Designing a minibinder against a Vibrio EAL domain

A binder at this site has to satisfy different kinds of chemistry at once: strand backbone that can form hydrogen bonds, oily and aromatic side chains on a neighbouring helix, and scattered charges. The target is an EAL domain-containing protein from Vibrio, and the sequence may cover just one domain of it. Every structure and outcome here is a computational prediction, and none comes from an assay.

Target sequence: LIISIGDWVLEQACLQLSRWQSDFQYLTLSVNVSYKQFTHPDFVTKVESVLERYPILPGTLKLELTETLLVDDIELTIAHMQALKVRGIIFSLDDFGTGYSSLQYLKRLPISQIKIDRSFVSELEDNPNDQSIVTATIAMAKALGIDVIAEGVET

Starting binder, 68 residues: MKSGDVIIEDGKIRIRFGELSISIQPRSKISSSSDFFEEVLDFLGEFGPEDFKENAKEALKKAFEALS

Co-folded model of the target and the binder:
């Protein structure tokens, strides 16, 4: 169910971006993509097909992925990201720090952004070892030119 | 997902609905906002609950006032 809804959302996003880009500049549309959707064997082919039907400006569609992809199938993730980067798609990692982080993969990932939930940052205050690892990861991300954003609704 | 999860961040409008989210970065100065924002509302209404459009309309109105 979530895969078919996500595929429909991606198609509608590309359709709408192609309409908007003739009238509106600097429009960026971000869509979150589930692990099941992204790791599907047909995912890259499906996205490429949509982009052929609805051409968009490079850098206007951003896919938001969770860190879980780095843990479960990093080589597939890198391959799919690289194939789609050639088509002008940019990537962001959401919920950074909720899974097993790997510094060695940040250099290989063609991502432009990492998002950290502010509630997760609060939990790190009670765990100095995890805090040190996240701090080092953020420093490396910045050195690689990757944006790091604290995001979320915290009260 | 709550229908009121429309957030303005750094000149971006982020809308969450269910397990999906869409973020739109409007142009830095929005002078012809009614046509663009109506298109945004129509697009996002495809993904949200029935009252989503009313909440999104209010957030877009606030974003326009803040940017003008």
């Amino acid at each position: 169910l979530i895969i078919s809804i996500g595929d429909w959302v991606l198609e509608q996003a590309c359709l709408q971006l192609s309409r908007w880009q003739s009238d509106f500049q600097y429009l960026t549309l971000s869509v979150n993509v589930s692990y099941k959707q992204f790791t599907h064997p047909d995912f890259v082919t499906k996205v490429e097909s949509v982009l052929e039907r609805y051409p968009i400006l490079p850098g206007t569609l951003k896919l938001e992925l969770t860190e879980t992809l780095l843990v479960d199938d990093i080589e597939l993730t890198i391959a799919h990201m690289q194939a789609l980067k050639v088509r002008g798609i940019i990537f962001s990692l959401d919920d950074f720090g909720t899974g097993y982080s790997s510094l060695q993969y940040l250099k290989r990932l063609p991502i432009s952004q990492i998002k950290i939930d502010r509630s997760f940052v609060s939990e790190l205050e009670d765990n100095p070892n995890d805090q040190s690892i996240v701090t080092a990861t953020i420093a490396m991300a910045k050195a690689l030119g990757i944006d790091v954003i604290a995001e979320g609704v915290e009260t | 997902m709550k229908s009121g999860d429309v957030i303005i961040e750094d000149g971006k409008i982020r809308i969450r609905f269910g397990e999906l989210s869409i973020s739109i970065q409007p142009r830095s100065k929005i002078s012809s906002s009614s046509d663009f924002f109506e298109e945004v509302l129509d697009f996002l209404g495809e993904f949200g609950p029935e009252d989503f459009k009313e909440n999104a309309k209010e957030a877009l109105k606030k974003a326009f006032e803040a940017l003008s």

In the starting model, the binder's third strand pairs with target T28, S30 and N32, while its first helix lies across target W8, V9, W20 and their neighbours. Swaps always refer to binder residues. Each design is made from the current lead, initially the starting binder, and compared with it.

1. F36, on the binder's helix, rests against target W20, F24 and L27. What does F36L do? Predicted binding is essentially unchanged, and the starting binder remains the current lead. The variant cannot be placed reliably, so leucine's contacts are unknown, but the tie suggests that the aromatic ring is dispensable.

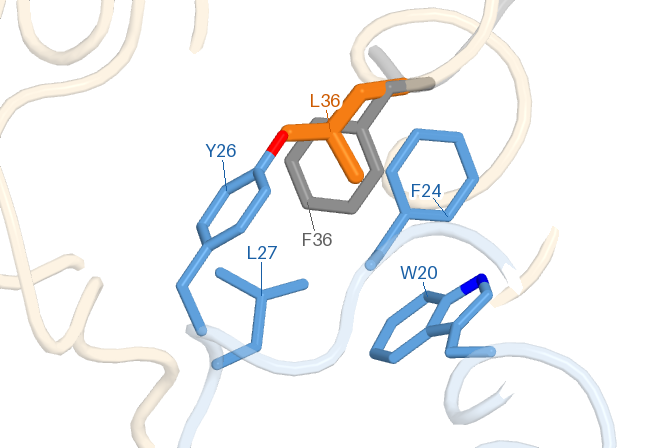
F36L beside target W20, F24, Y26 and L27, with the old side chain gray, the new one orange and target residues blue, as in all the close-ups. The close-ups each come from a single predicted structure, whose polar contacts are dashed; the text goes by what most predictions agree on, which may be fewer bonds.

2. Binder S23 pairs its backbone with target S30, and V40 in the helix touches target W20. How does S23H/V40M fare? Computed binding goes down, and the docking is uncertain. Both replacements are larger and may crowd the interface, though their effects cannot be separated here.

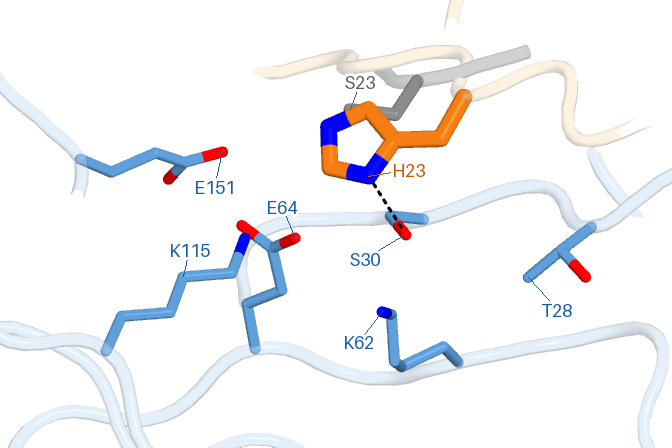
S23H near target T28, S30, K62, E64, K115 and E151.

3. Binder E19, in a loop, grazes target I2 and N32, while L20 on the pairing strand leans on target V9. What follows from E19L/L20G? The pair is predicted to weaken binding and yields no dependable pose. Glycine removes an oily side chain and may loosen the strand, but the loop swap could also contribute.

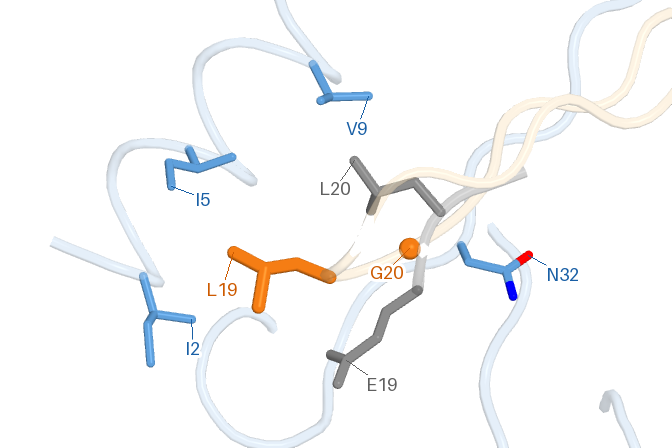
E19L/L20G with target I2, I5, V9 and N32.

4. Binder S23 bonds to the backbone of target S30, and I24 nestles against target W20, L27 and L29. What is the effect of S23V/I24Q? This design ranks lower, with its placement unresolved. A plausible cause is that glutamine brings a polar amide into an oily patch, although valine may share the blame.

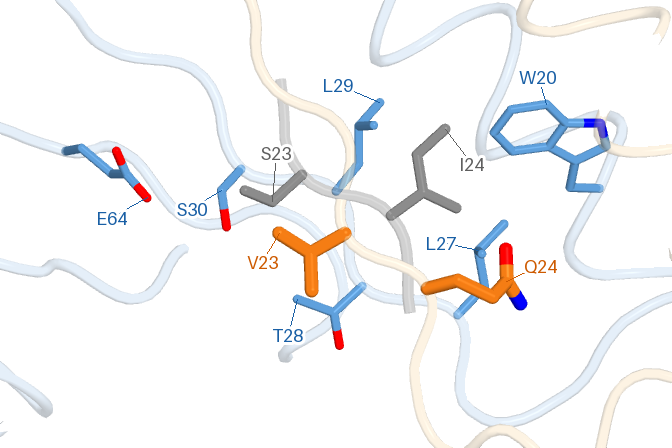
S23V/I24Q, overlaid on the earlier design's pose, with target W20, L27, T28, L29, S30 and E64.

5. Binder E19 only brushes target I2 and N32, whereas F47 in the helix covers target W8 and V9. How does E19K/F47E compare? Predicted binding is reduced, and no trustworthy pose emerges. Glutamate is costly to bury against nonpolar side chains, which may explain the loss, but the charge reversal at 19 comes with it.

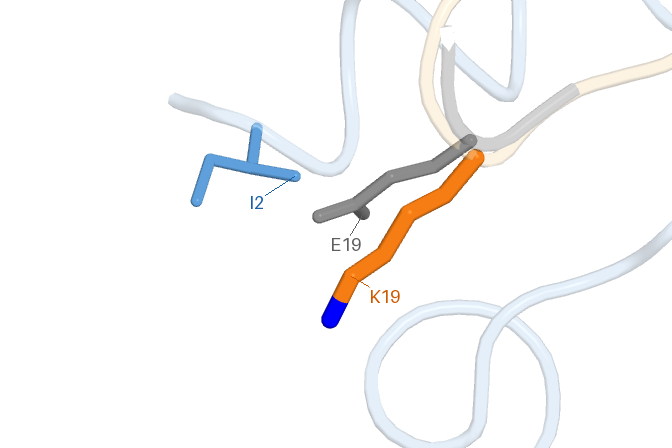
E19K near target I2.

6. In the binder's helix, F36 contacts target W20, F24 and L27, and E46 just reaches target W8. What happens with F36L/E46K? Computed binding goes up, and this design becomes the current lead. L36 sits against target F24 and Y26, and K46 hydrogen bonds to target Q12. Since F36L alone makes little difference, adding the lysine appears decisive, perhaps because its long side chain can offer a hydrogen to the glutamine's oxygen. Whether it needs L36 is untested.

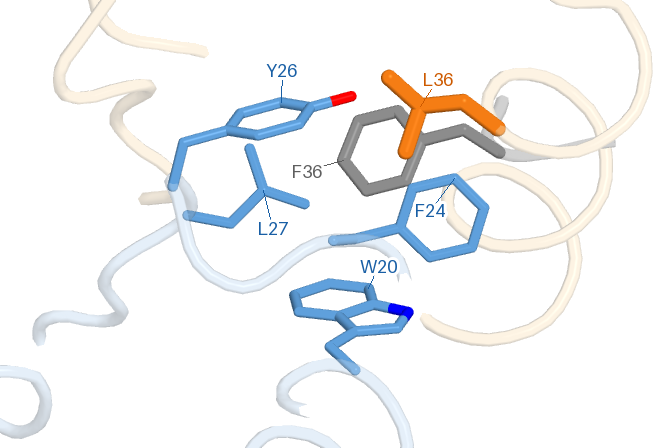
F36L among target W20, F24, Y26 and L27.

7. Binder S21 hydrogen bonds to target N32 along the paired strands, and F43 in the helix lies against target A13, Q16, W20 and L29. Where does S21A/F43S rank? It ranks far lower, and the binder has no convincing placement. Small, polar serine would leave much of the ring's space empty, a likely cause, though S21A is not tested alone.

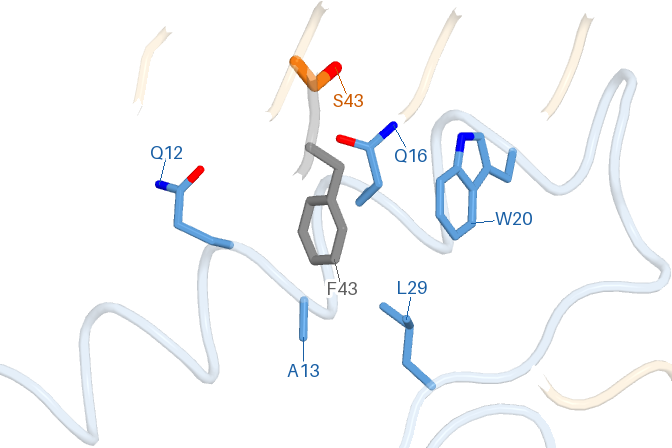
F43S, overlaid on the earlier design's pose, with target Q12, A13, Q16, W20 and L29.

8. Binder S21 bonds to target N32. R27, in the loop after the strand, bonds to the backbones of target Q25 and Y26 and lies against target Y26 and T28. Does the conservative pair S21T/R27K matter? It is predicted to weaken binding. T21 keeps the bonds to target N32 and K27 still holds target Y26, but the contacts with target Q25 and T28 disappear, as does binder E39's bond to target W20. Lysine may be a poor substitute for arginine's broad, flat head group, though threonine's part is unknown.

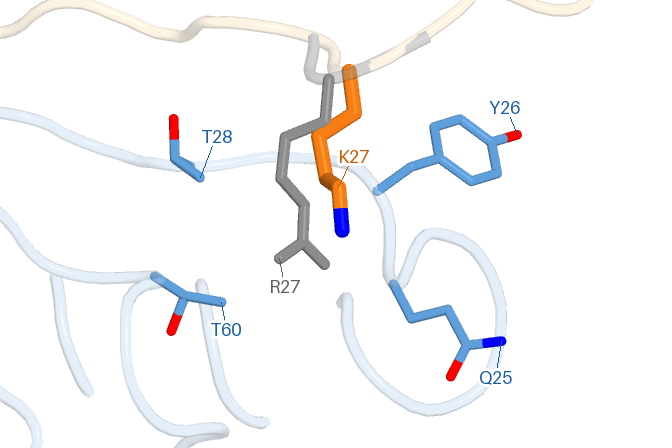
R27K with target Q25, Y26, T28 and T60.

9. In the current lead, binder E19 makes a hydrogen bond involving backbone with target N32, and F47 touches target W8, V9 and Q12. What comes of E19D/F47N? Computed binding falls, and the pose is left in doubt. Asparagine probably covers this mostly oily surface poorly, although shortening the loop's acid may also matter.

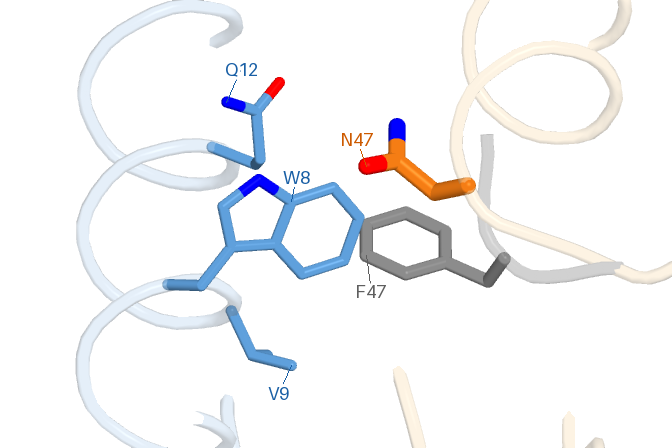
F47N beside target W8, V9 and Q12.

10. Binder E19 hydrogen bonds to target N32. What does E19L do alone? Predicted binding is reduced. L19 pairs backbone to backbone with target N32, and binder R14 gains a salt bridge to target E64. However, binder S21 and Q25 lose hydrogen bonds, and I24 trades target W20 for L27. These scattered changes suggest a less favourable seating of the strand, without clearly explaining the result.

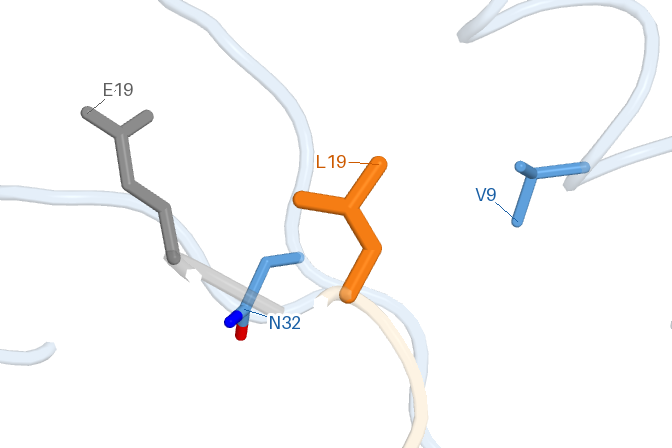
E19L with target V9 and N32, the old binder overlaid on the new pose.

11. Binder F43 fits among target A13, Q16, W20 and L29. What about F43I, which keeps the position hydrophobic? Computed binding drops sharply, and the complex cannot be modelled with confidence. This single swap suggests that oiliness is insufficient: shorter, branched isoleucine probably cannot fill the space as the flat ring does. That also fits the result with serine in design 7.

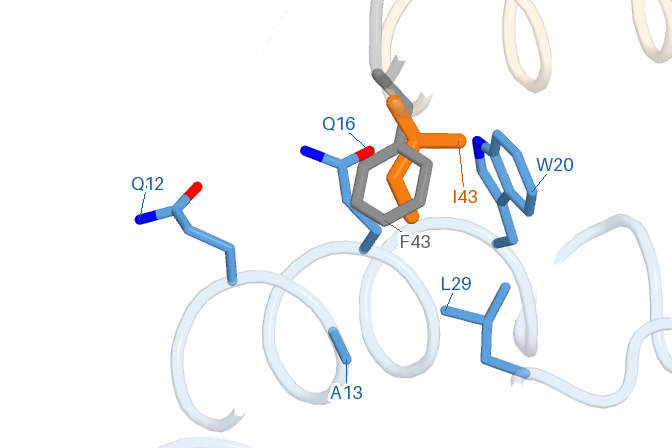
F43I among target Q12, A13, Q16, W20 and L29.

12. On the binder's strand, S21 bonds to target N32, and I24 presses against target W20 and L29. How does S21L/I24V turn out? It ranks lower and lacks a reliable pose. Valine may fall short of the oily patch, or leucine may crowd target N32.

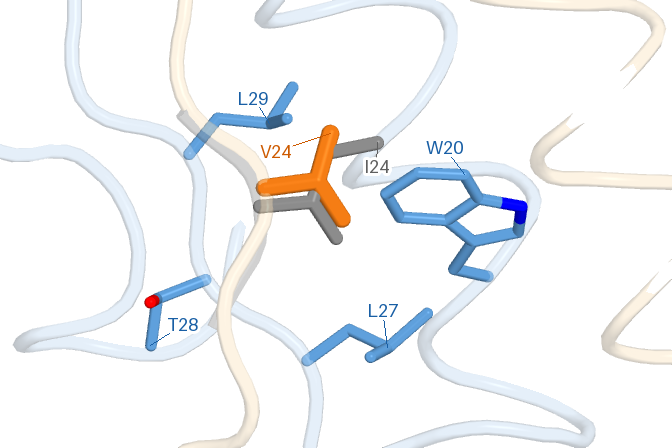
I24V near target W20, L27, T28 and L29.

13. E9, on the binder's first strand, touches target G152. E39, in the helix, hydrogen bonds to target Q16 and W20, forms a salt bridge with target R19 and contacts target F24. What does E9Q/E39V bring? Predicted binding is greatly reduced, with no clear docking. Valine can make none of E39's polar interactions, so it is the likelier culprit, but both acids are removed together.

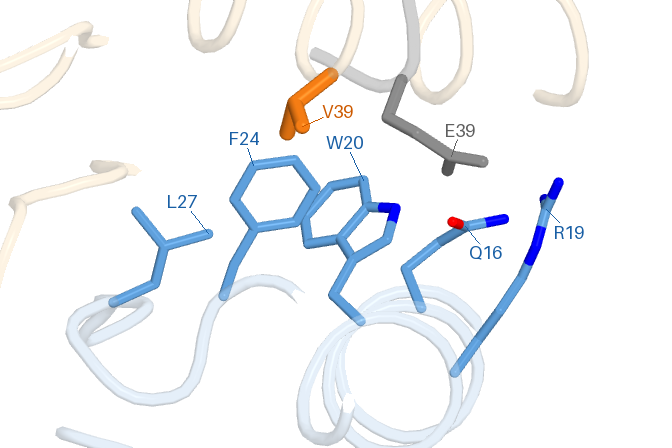
E39V with target Q16, R19, W20, F24 and L27.

14. Binder Q25 pairs with target T28 near the strand's end, and D35 in the helix skims target F24. What is the outcome of Q25L/D35N? Computed binding goes down. The pose shifts: L25 now pairs with target Y26, and binder S21 with target S30, while N35 still hardly reaches target F24. Binder K12 also loses a salt bridge to target E151. The strand seems to slide into a less favourable register, though neither swap is isolated as the cause.

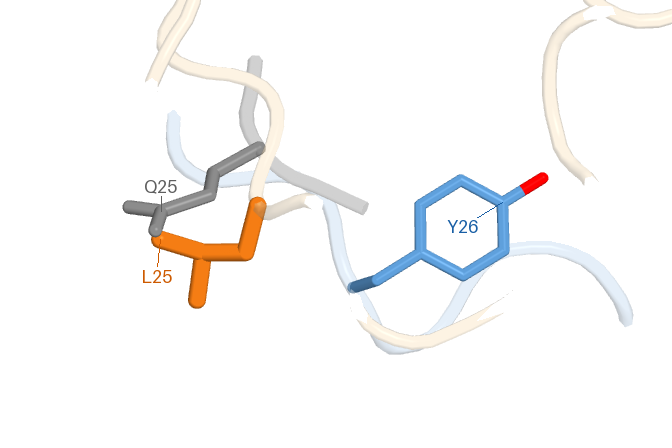
Q25L beside target Y26, the old binder overlaid on the new pose.

15. Binder S28, in the loop, makes glancing contact with target Y26, and F47 rests on target W8, V9 and Q12. How does S28M/F47W perform? The pair is predicted to weaken binding, and its placement is doubtful. Tryptophan may be too bulky for a spot that phenylalanine fits, but methionine cannot be ruled out.

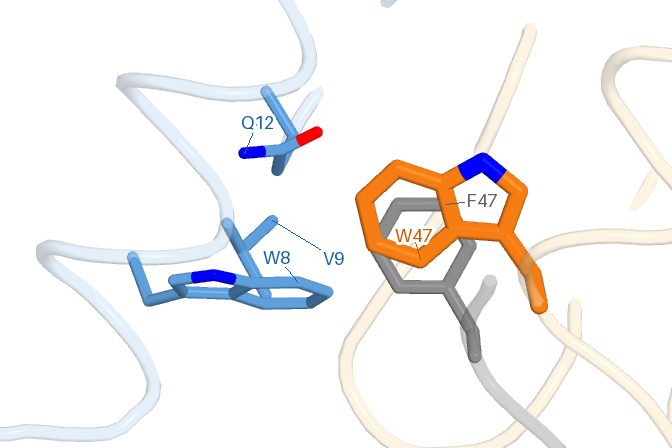
F47W against target W8, V9 and Q12.

16. Binder S23 pairs with target S30. What does S23H do by itself? The design ranks lower. H23 keeps the backbone pairing and adds contact with target S30, yet binder E19 and S21 lose hydrogen bonds to target N32, and binder F17 leaves target V9. The larger side chain may disturb neighbouring contacts, which would also fit designs 2 and 4.

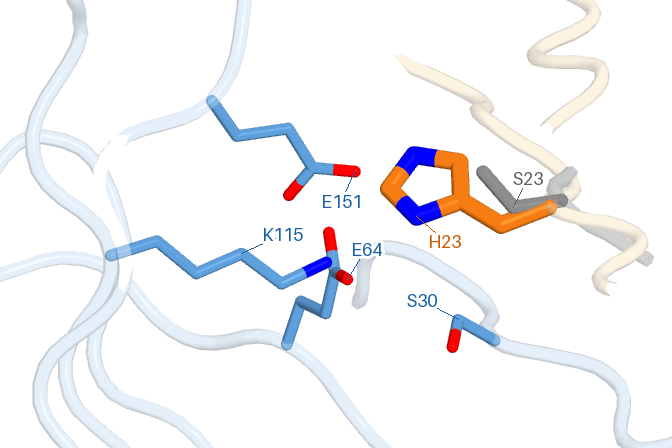
S23H with target S30, E64, K115 and E151.

17. Binder S28 scarcely reaches target Y26 from its loop. What changes with S28R? Predicted binding is improved, making this the current lead. R28 settles against target Y26, while binder R27 gives up its packing on that residue and E39 loses its bond to target W20. Arginine's length and flat, charged tip suit an aromatic ring, which may outweigh those losses.

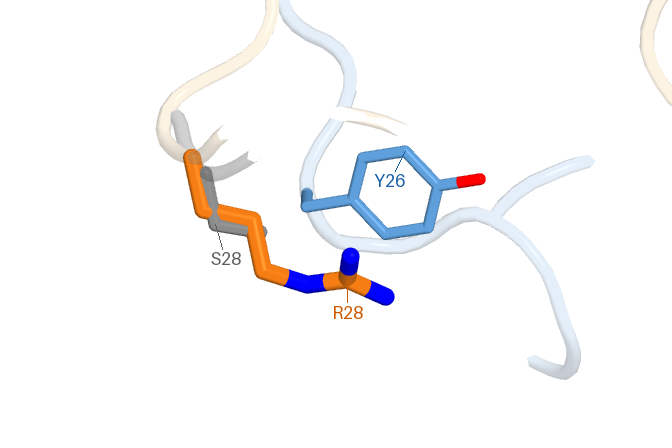
S28R next to target Y26.

18. In the binder's helix, D35 lightly touches target F24, and D42 has no consistent partner on the target. What does D35R/D42N do? It is predicted to strengthen binding and becomes the current lead. R35 forms a salt bridge with target D23 and lies against target F24, while N42 still makes no lasting contact. Replacing an acid with a long, positive side chain near a target acid is the likely benefit, although D42N could contribute through overall charge.

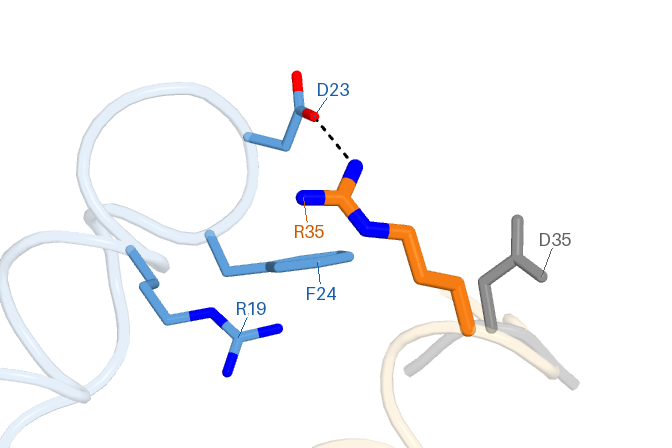
D35R near target R19, D23 and F24.

The best design overall is design 18, carrying S28R/D35R/F36L/D42N/E46K. Its computed binding is far better than the starting binder's, and its interface is predicted with confidence.

Final sequence: MKSGDVIIEDGKIRIRFGELSISIQPRRKISSSSRLFEEVLNFLGKFGPEDFKENAKEALKKAFEALS

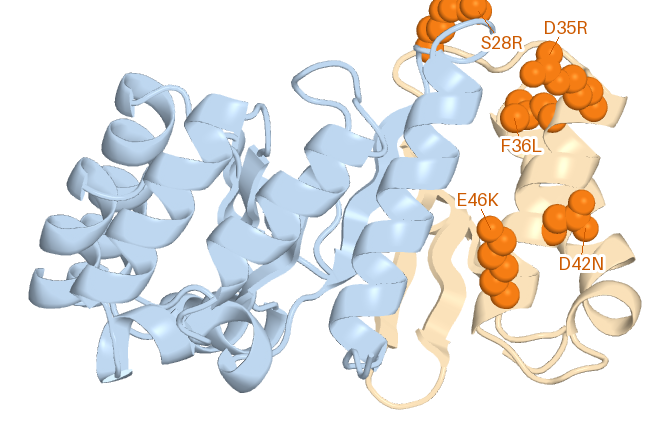
The whole final complex, with the target pale blue, the binder pale orange and the side chains that differ from the start as orange spheres.

The predictions favor a binder strand whose positions 21, 23 and 25 stay paired with target N32, S30 and T28. Small serines suit 21 and 23, glutamine suits 25 and glutamate suits the preceding loop at 19, with the firmest evidence at 19 and 23.

Beside that strand, the models favor closely fitted hydrophobic side chains. Binder F43 is the clearest case, contacting target Q12, A13, Q16 and L29. Binder F47 covers target W8 and V9, L20 meets target V9, and I24, L36 and V40 gather around target W20. Position 36 accepts either leucine or phenylalanine.

Around the rim, the predictions favor long, charged side chains with specific partners: binder E39 with target Q16, R19 and W20, K46 with target Q12, R35 with target D23 and F24, and R27 and R28 along the target's Y26 loop.

The changes they disfavor most clearly are isoleucine at 43, histidine at 23 and leucine at 19. Paired swaps also caution, less conclusively, against shrinking 20 or 24, making 24 or 47 polar, enlarging 47 and removing the acid at 39.